An arginine on a helix, with two more arginines close beside it, marked one end of the binding site on this GNAT family acetyltransferase from Micromonospora. From there the site ran across strands and loops that mixed aromatic and charged residues. The binder was an antibody Fv, numbered here sequentially along each chain.

Target: MPQHAVEVLVEGRDVHFRVAHGTLTLRPTMAGHQFHDHLVDEGHRRQGRGGALVAAACRWADGNRAVLLCTRPTEEALRLLRRHRFFEDRGIWWRYPAPPDPSSSPGLPPPF

Starting design: VH: DVQLQESGPSLVKPSQTLSLTCSVTGDSITSDEWSWIRKFPGNRLEYMGYVDDDDETEYNPSLKSRISITRDTSKNQYYLDLNSVTTEDTATYYCANLNYDYWGQGTLVTVSA VL: DIVLTQSPATLSVTPGNSVSLSCRASQSVGYYLHWYQQKSHESPRLLIKAANRLASGIPSRFSGSGSGTDFTLSINSVETEDFGMYFCQQQYTLLYTFGGGTKLEIK

Folding the sequences together gives this model.
């Protein structure tokens, strides 16, 4: 799946992740960065682009100590989310960033 | 209403293979991760491993040479095989889906000569 | 492996009093620490997910706190139905591991 180079662009407060024929957008909210759009062009689905976009968003979130959330993911998206430590709570799929190492780093506060 | 039910022998002799079945009703095992967990005498819990929707597995490294977790989607069942058991494998075995907090009732398996 | 150390091993309490149970991880798990209850002859039941998120259907007298390596489960005004075993579990990285448990018993 690493055959899809992912470009990261910030426009306003949104963070965009792009590959050929696909995009994913994170939008900040009070609770964390929410998956806003996840689009793979018709005819190019099932070629690993969705996985590459989610992985890039998770790496970005780890580097920025950002909480991710997704509401009402598709069944296909759920597989990708589970592989990236998303967990479900009351209909929202949450992901906390990887803890910094060493253990001297402060933990992230829970979302509001 | 999702239910998980373990079945298999309650007594196994040392050096034999322990084989258990988890029968799932009310949901399909074609998606998600389906786990085995055991509780030893003395209340210690051990995560054993899972099988997922691509038949990929992740196993406890301490068991990796002896454990196999498989599924049969046509029967909506998944299975545990644990080879070369010893008395230290005596435990209550649970099938579970930790993502949704689904657990079977548990089945006690005793390994004794 | 991430070792989870629970203390105390046994906690005796009179119903109506409040208690706190500790779980310490050998390395940081962020917020990926869950709490389970297991009563005699029952399967484990999720109480708290992700350190501090009360699971569906669990009474509000249960709460969780902490992150990284130090975690606490609190039970405000213990009821007779609360006696049993309590386990922490990390799901940050495989191998997923459980703590040794705390037995909550009537004083």
């Amino acid at each position: 799946m690493p055959q899809h180079a992912v470009e990261v662009l910030v426009e306003g407060r949104d963070v965009h992740f792009r590959v050929a024929h696909g995009t994913l957008t994170l939008r900040p909210t009070m609770a964390g960065h929410q998956f806003h759009d996840h689009l793979v062009d018709e005819g190019h689905r099932r070629q690993g682009r969705g996985g590459a976009l989610v992985a890039a968003a998770c790496r970005w979130a780890d580097g920025n100590r950002a909480v991710l959330l997704c509401t009402r993911p598709t069944e296909e998206a759920l597989r990708l989310l589970r592989r990236h430590r998303f967990f479900e709570d009351r209909g929202i799929w949450w992901r906390y960033p990887a803890p910094p190492d060493p253990s001297s780093s402060p933990g992230l506060p829970p979302p509001f | 209403d999702v239910q998980l039910q373990e079945s298999g022998p309650s007594l196994v002799k040392p050096s034999q293979t322990l084989s258990l079945t988890c029968s799932v009703t009310g949901d399909s095992i074609t998606s998600d991760e389906w786990s085995w967990i055991r509780k030893f005498p003395g209340n210690r819990l051990e995560y054993m491993g899972y099988v997922d929707d691509d038949d990929e597995t992740e196993y406890n490294p301490s068991l990796k040479s002896r454990i196999s977790i498989t599924r049969d989607t046509s029967k909506n069942q998944y299975y545990l095989d644990l080879n070369s058991v010893t008395t230290e494998d005596t435990a209550t075995y649970y099938c579970a889906n930790l993502n949704y907090d689904y657990w079977g009732q548990g089945t006690l398996v005793t390994v004794s000569a | 492996d991430i070792v989870l150390t629970q203390s105390p091993a046994t906690l005796s309490v009179t119903p109506g009093n409040s208690v706190s149970l500790s779980c310490r991880a050998s390395q940081s798990v962020g917020y990926y620490l869950h709490w389970y209850q297991q009563k005699s002859h029952e399967s484990p039941r999720l109480l708290i997910k992700a350190a501090n998120r009360l699971a569906s259907g669990i009474p509000s007298r249960f709460s969780g706190s902490g992150s990284g390596t130090d975690f606490t489960l609190s039970i405000n005004s213990v009821e007779t139905e609360d006696f049993g075993m309590y386990f922490c579990q990390q799901q940050y990285t495989l191998l997923y591991t459980f703590g040794g448990g705390t037995k909550l018993e009537i004083k």

All structures and binding effects described here were computed, and none was measured.

At the start, heavy-chain Asp32, Asp53 and Asp54 formed salt bridges with the target's Arg82, Arg79 and Arg83, respectively. The light chain covered the target's Phe87, Tyr96 and their neighbours. Each variant was built on the best design so far and compared with it.

The first variant changed heavy-chain Asn99 to Trp, light-chain Lys49 to Met and light-chain Arg53 to Tyr, and was predicted to impair binding severely. No reliable complex emerged. Both light-chain residues had rested against the target's Phe87, and Arg53 had also paired with its Asp89. Removing two positive charges beside an acidic strand may have been costly, though the bulky tryptophan could also have contributed.

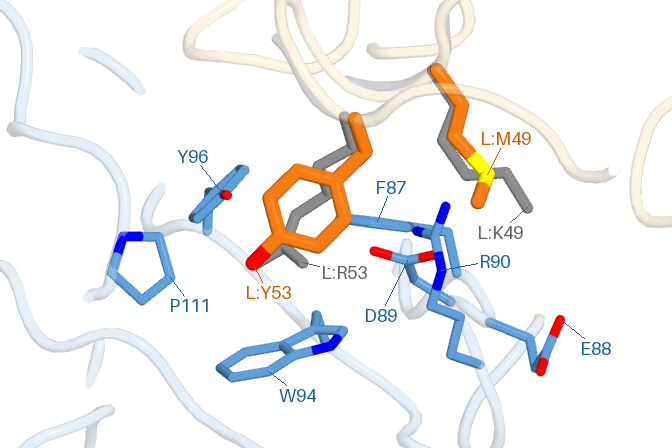
Light-chain Arg53 to Tyr and Lys49 to Met are overlaid on the earlier pose near target Phe87, Glu88 and Asp89, with old side chains gray, new ones orange and target residues blue. These views use one predicted model apiece and draw its polar contacts as dashes; the text follows the consensus of the predictions, so the two can differ.

Changing light-chain Tyr31 to Asn, Tyr32 to Leu and Leu54 to Phe gave a large predicted loss, with no dependable pose. Both tyrosines had lain against the target's Tyr96, and Tyr32 had also hydrogen-bonded to the backbone of its Arg85 and Tyr96. Leucine has no hydroxyl to make such bonds.

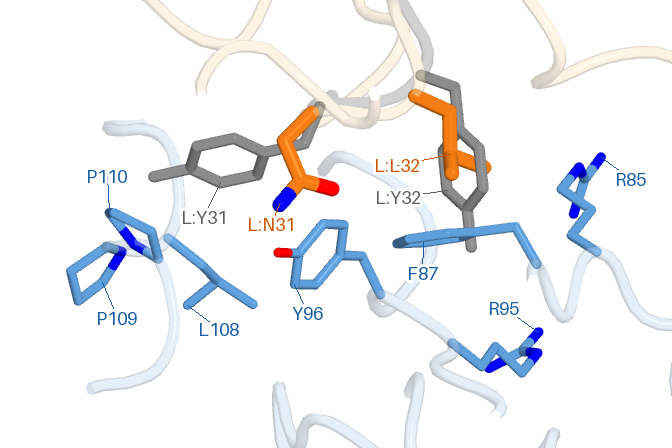
Light-chain Tyr32 to Leu and Tyr31 to Asn are overlaid on the earlier pose near target Arg85, Phe87 and Tyr96.

With light-chain Val29 to Ile and Tyr32 to Trp, predicted affinity decreased sharply, and the binder could not be placed with confidence. Val29 had only grazed the target's Pro99, making position 32 the likelier cause. Tryptophan is aromatic but larger and lacks the hydroxyl, so this spot may require tyrosine's particular shape and polar tip.

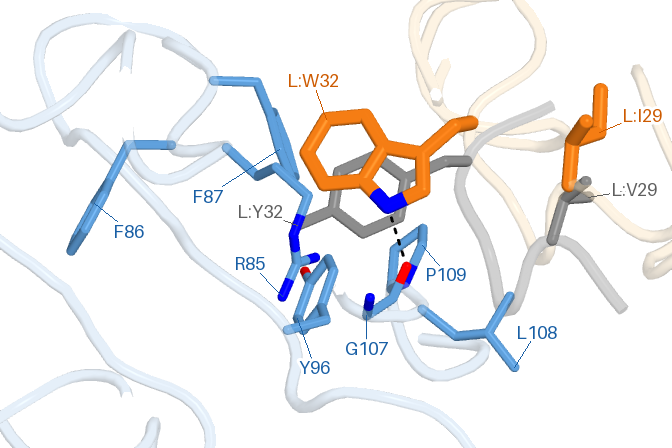
Light-chain Tyr32 to Trp and Val29 to Ile are shown near target Arg85, Phe87 and Tyr96.

Heavy-chain Asp101 to Asn with light-chain Ala55 to Ser had a negative predicted effect. Position 101 made no lasting contact in either form, and position 55 lost only a faint touch on the target's Arg90. The contacts did little to explain the result.

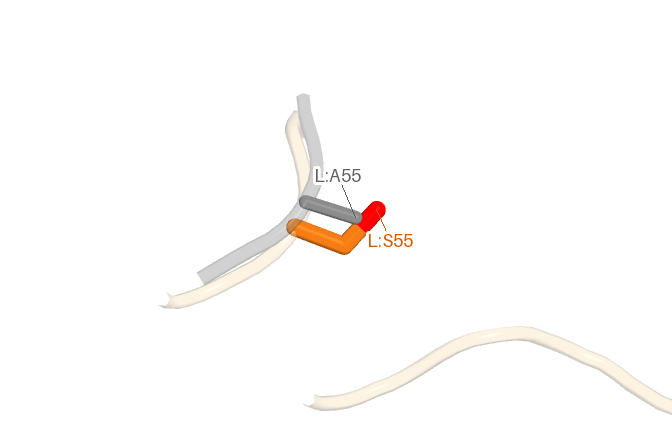
Light-chain Ala55 to Ser is shown, with no target residue near enough to draw.

Heavy-chain Asn99 to Ser and light-chain Arg53 to Asn together were predicted to impair binding greatly, leaving no trustworthy pose. Arg53 had lain along the target's Phe87 and Trp94, bridged to its Asp89 and hydrogen-bonded to its Tyr96. A short, neutral asparagine probably could not cover those roles.

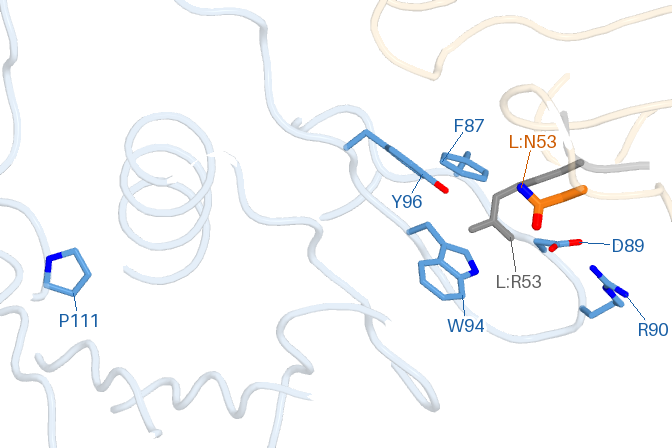
Light-chain Arg53 to Asn is shown near target Phe87, Asp89, Trp94 and Tyr96.

Substituting heavy-chain Glu56 to Asp and light-chain Ala55 to Glu left predicted affinity about the same, and neither was kept. Asp56 gained a salt bridge with the target's Arg83, while Glu55 put a negative charge near the target's Asp89. Attraction and repulsion may have cancelled.

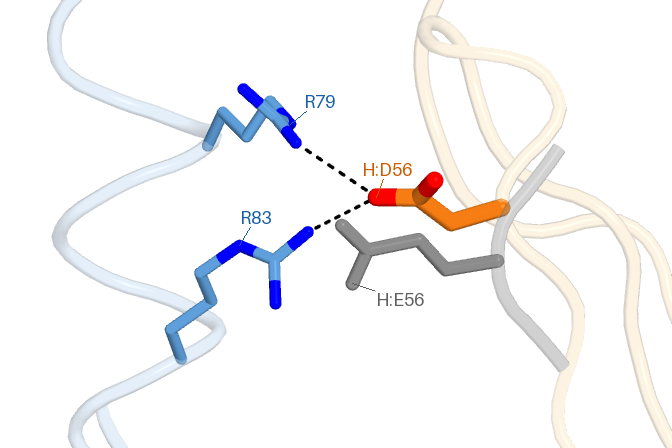
Heavy-chain Glu56 to Asp is shown with target Arg79 and Arg83.

For light-chain Arg53 to Trp with Tyr92 to Gln, the predicted effect was strongly negative, and no convincing complex formed. Tryptophan could not supply the salt bridge to the target's Asp89. Glutamine removed a ring that had rested on the target's Arg85, Ala98 and Pro99, so either substitution could have been responsible.

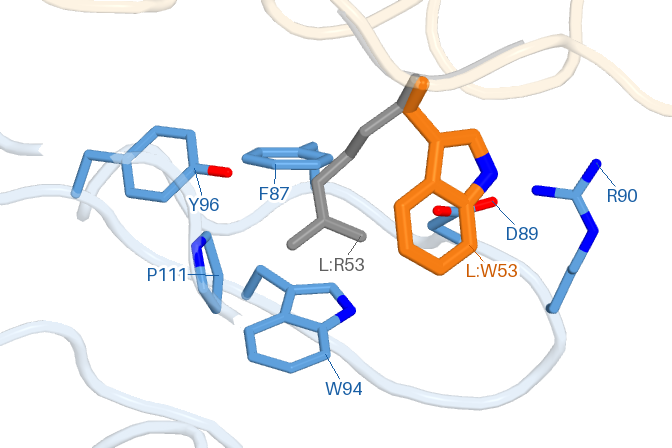
Light-chain Arg53 to Trp is overlaid on the earlier pose near target Phe87, Asp89 and Trp94.

Heavy-chain Glu33 to Trp and Tyr100 to Phe were jointly predicted to improve binding, and this became the best design so far. Glu33 had made no stable contact, whereas Trp33 packed against the target's Arg82 and Arg83. An indole ring suits the flat, charged tip and long stem of arginine. Phe100 gave up tyrosine's hydrogen bond to Arg82, while heavy-chain Ser31 gained one through its backbone. Heavy-chain Asp32 stopped packing on Arg82, as did light-chain Arg53 on the target's Asp89. The new aromatic contact plausibly outweighed these losses.

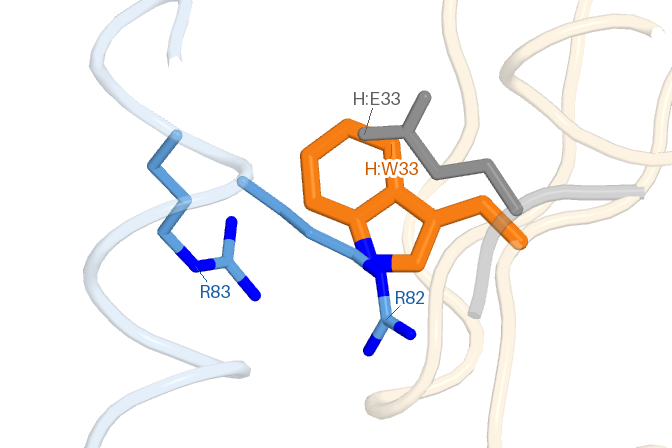
Heavy-chain Glu33 to Trp is shown with target Arg82 and Arg83.

Heavy-chain Ser31 to Trp, combined with light-chain Arg53 to Trp, brought a steep predicted loss. The pose became uncertain. The salt bridge from position 53 was again removed, and a large ring at position 31 may have disturbed the backbone hydrogen bond to the target's Arg82.

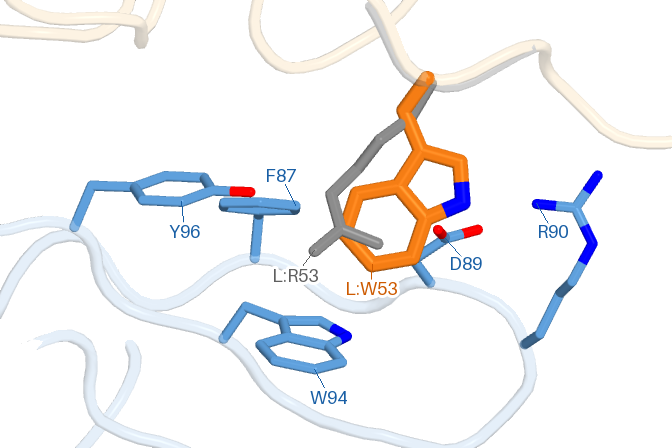
Light-chain Arg53 to Trp is overlaid on the earlier pose beside target Phe87, Asp89 and Tyr96.

Predicted affinity fell heavily with heavy-chain Ser31 to Thr and light-chain Lys49 to Tyr, and no reliable pose was found. Although a framework residue, Lys49 had touched the target's Phe87 and hydrogen-bonded to the backbone of its Glu88. A rigid, neutral ring may fit poorly there, but the threonine's share was not separated.

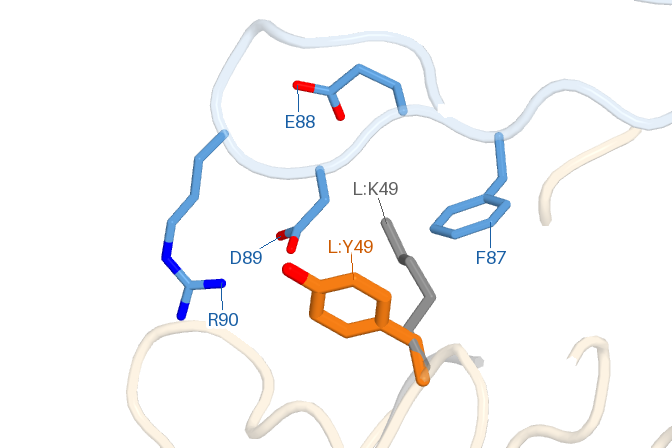
Light-chain Lys49 to Tyr is overlaid on the earlier pose near target Phe87, Glu88 and Asp89.

Light-chain Gly30 to Tyr and Leu54 to Trp were predicted to impair binding markedly, with no credible placement of the binder. Gly30 had just brushed the target's Pro99, and Leu54 had bonded to the target's Arg90 through its backbone. Added bulk may have crowded the interface or reshaped these loops.

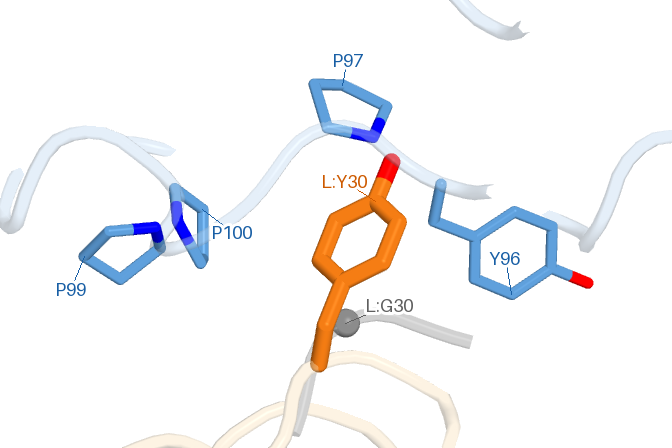
Light-chain Gly30 to Tyr is shown near target Tyr96, Pro97 and Pro99.

Heavy-chain Leu98 to Tyr, heavy-chain Asp101 to Asn and light-chain Gln91 to Arg produced a predicted gain, and all three were carried forward. Leucine had packed only on the target's Arg82. Tyrosine kept that contact, reached the target's Trp93 and hydrogen-bonded to the backbone of its Arg82 and Phe86. Light-chain Lys49 gained a salt bridge with the target's Asp89, while heavy-chain Asp54 lost its bridge to Arg83. Asn101 and Arg91 made little or no contact, so Tyr98 was the most visible contributor, though it was not tested alone.

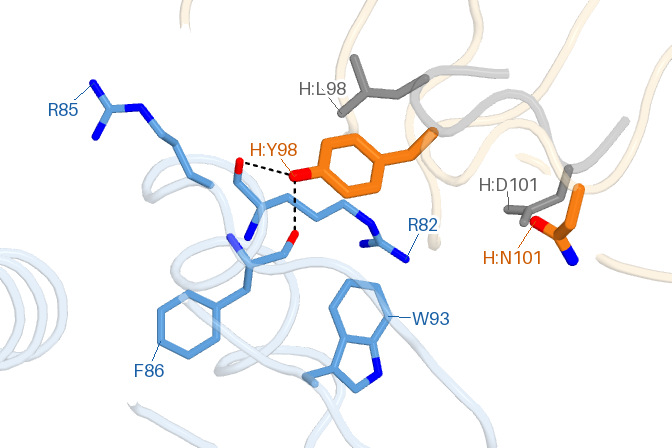
Heavy-chain Leu98 to Tyr and Asp101 to Asn are shown with target Arg82, Phe86 and Trp93.

Light-chain Ser28 to Gly with Arg53 to Ile had a strongly negative predicted effect. Isoleucine still packed on the target's Phe87, but the salt bridge to Asp89 and the contacts with Trp94 and Tyr96 disappeared. Gly28 scarcely reached the target's Pro99. The binder shifted, and light-chain Tyr32, Lys49 and Leu54 each lost a contact. Hydrophobic packing alone seemed insufficient at position 53.

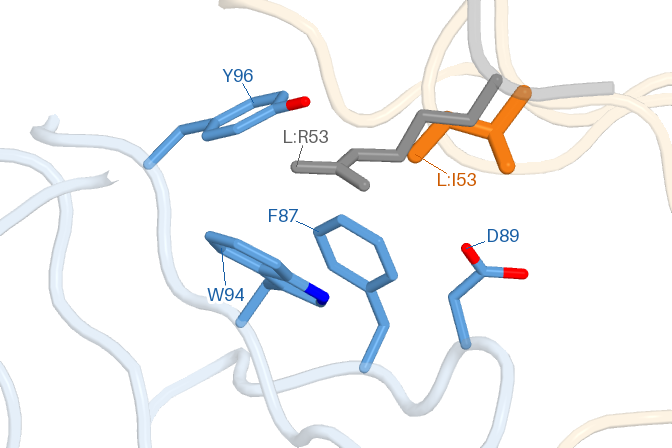
Light-chain Arg53 to Ile is shown with target Phe87, Asp89, Trp94 and Tyr96.

A large predicted loss followed heavy-chain Asn99 to Arg and light-chain Arg53 to Ser, and the complex could not be modelled confidently. Asn99 had by then been hydrogen-bonding to the backbone of the target's Glu88. An arginine near that acidic residue apparently could not make up for losing this asparagine and Arg53.

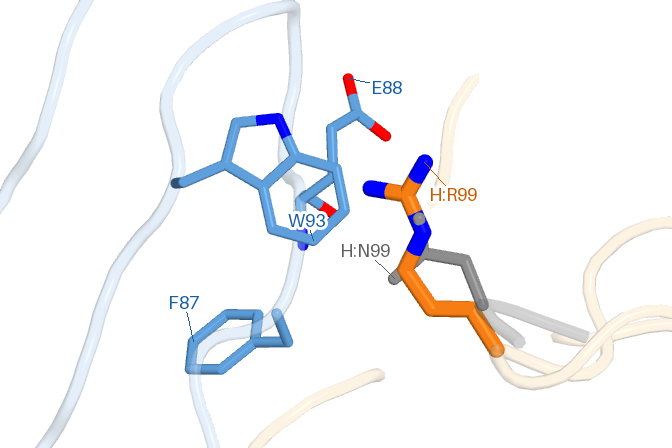
Heavy-chain Asn99 to Arg is overlaid on the earlier pose near target Phe87, Glu88 and Trp93.

Heavy-chain Trp33 to Ile and Tyr98 to Ser left predicted binding essentially unchanged, and were not kept. Ile33 held on to the target's Arg82 but not Arg83, Ser98 lost tyrosine's hydrogen bonds and packing, and the pose shifted. The contacts did not explain this tolerance, which cautioned against crediting the two rings alone for the earlier gains.

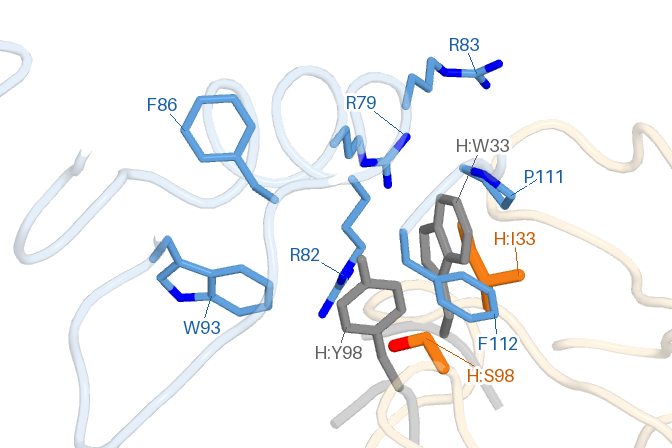
Heavy-chain Tyr98 to Ser and Trp33 to Ile are shown near target Arg82, Arg83, Phe86 and Trp93.

With heavy-chain Asp55 to Gly and light-chain Thr93 to Glu, predicted affinity increased, and both were retained. Neither position made a lasting target contact before or after. However, heavy-chain Asp53 gained a salt bridge with the target's Arg82, and heavy-chain Tyr98 now packed on the target's Phe86. Glycine may have let its acidic loop settle against the arginines, an indirect effect that remained an inference.

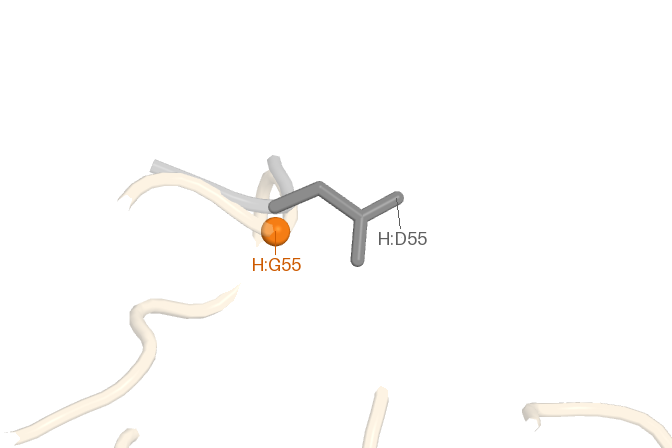
Heavy-chain Asp55 to Gly is shown, with no target residue close enough to appear.

That variant was the best overall, with a confidently modelled interface and a large predicted gain over the start. It carried heavy-chain Trp33, Gly55, Tyr98, Phe100 and Asn101, and light-chain Arg91 and Glu93.

Final design: VH: DVQLQESGPSLVKPSQTLSLTCSVTGDSITSDWWSWIRKFPGNRLEYMGYVDDDGETEYNPSLKSRISITRDTSKNQYYLDLNSVTTEDTATYYCANYNFNYWGQGTLVTVSA VL: DIVLTQSPATLSVTPGNSVSLSCRASQSVGYYLHWYQQKSHESPRLLIKAANRLASGIPSRFSGSGSGTDFTLSINSVETEDFGMYFCQQRYELLYTFGGGTKLEIK

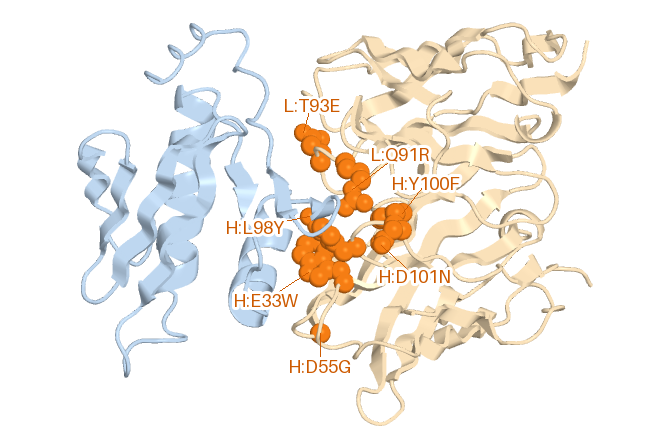
The final complex is shown with the target pale blue, the binder pale orange and side chains that differ from the start as orange spheres.

Against the target's Arg79, Arg82 and Arg83, the predictions favored acidic side chains at heavy-chain 32, 52, 53 and 54. Tryptophan at heavy-chain 33 and tyrosine at 98 added packing, although smaller residues were tolerated as a pair.

On the strand side, the predictions favored long, positive side chains, light-chain Lys49 and Arg53, facing the target's Glu88 and Asp89. They also favored keeping heavy-chain Asn99 by the target's Glu88, and light-chain Tyr31, Tyr32 and Tyr92 over its Arg85, Phe87, Tyr96 and Pro99. Every variant replacing light-chain Arg53, Lys49 or Tyr32 showed a large predicted loss, though always alongside other substitutions. The predictions argued against losing those charges or that tyrosine, and against adding bulk at light-chain 30 and 54 or heavy-chain 31.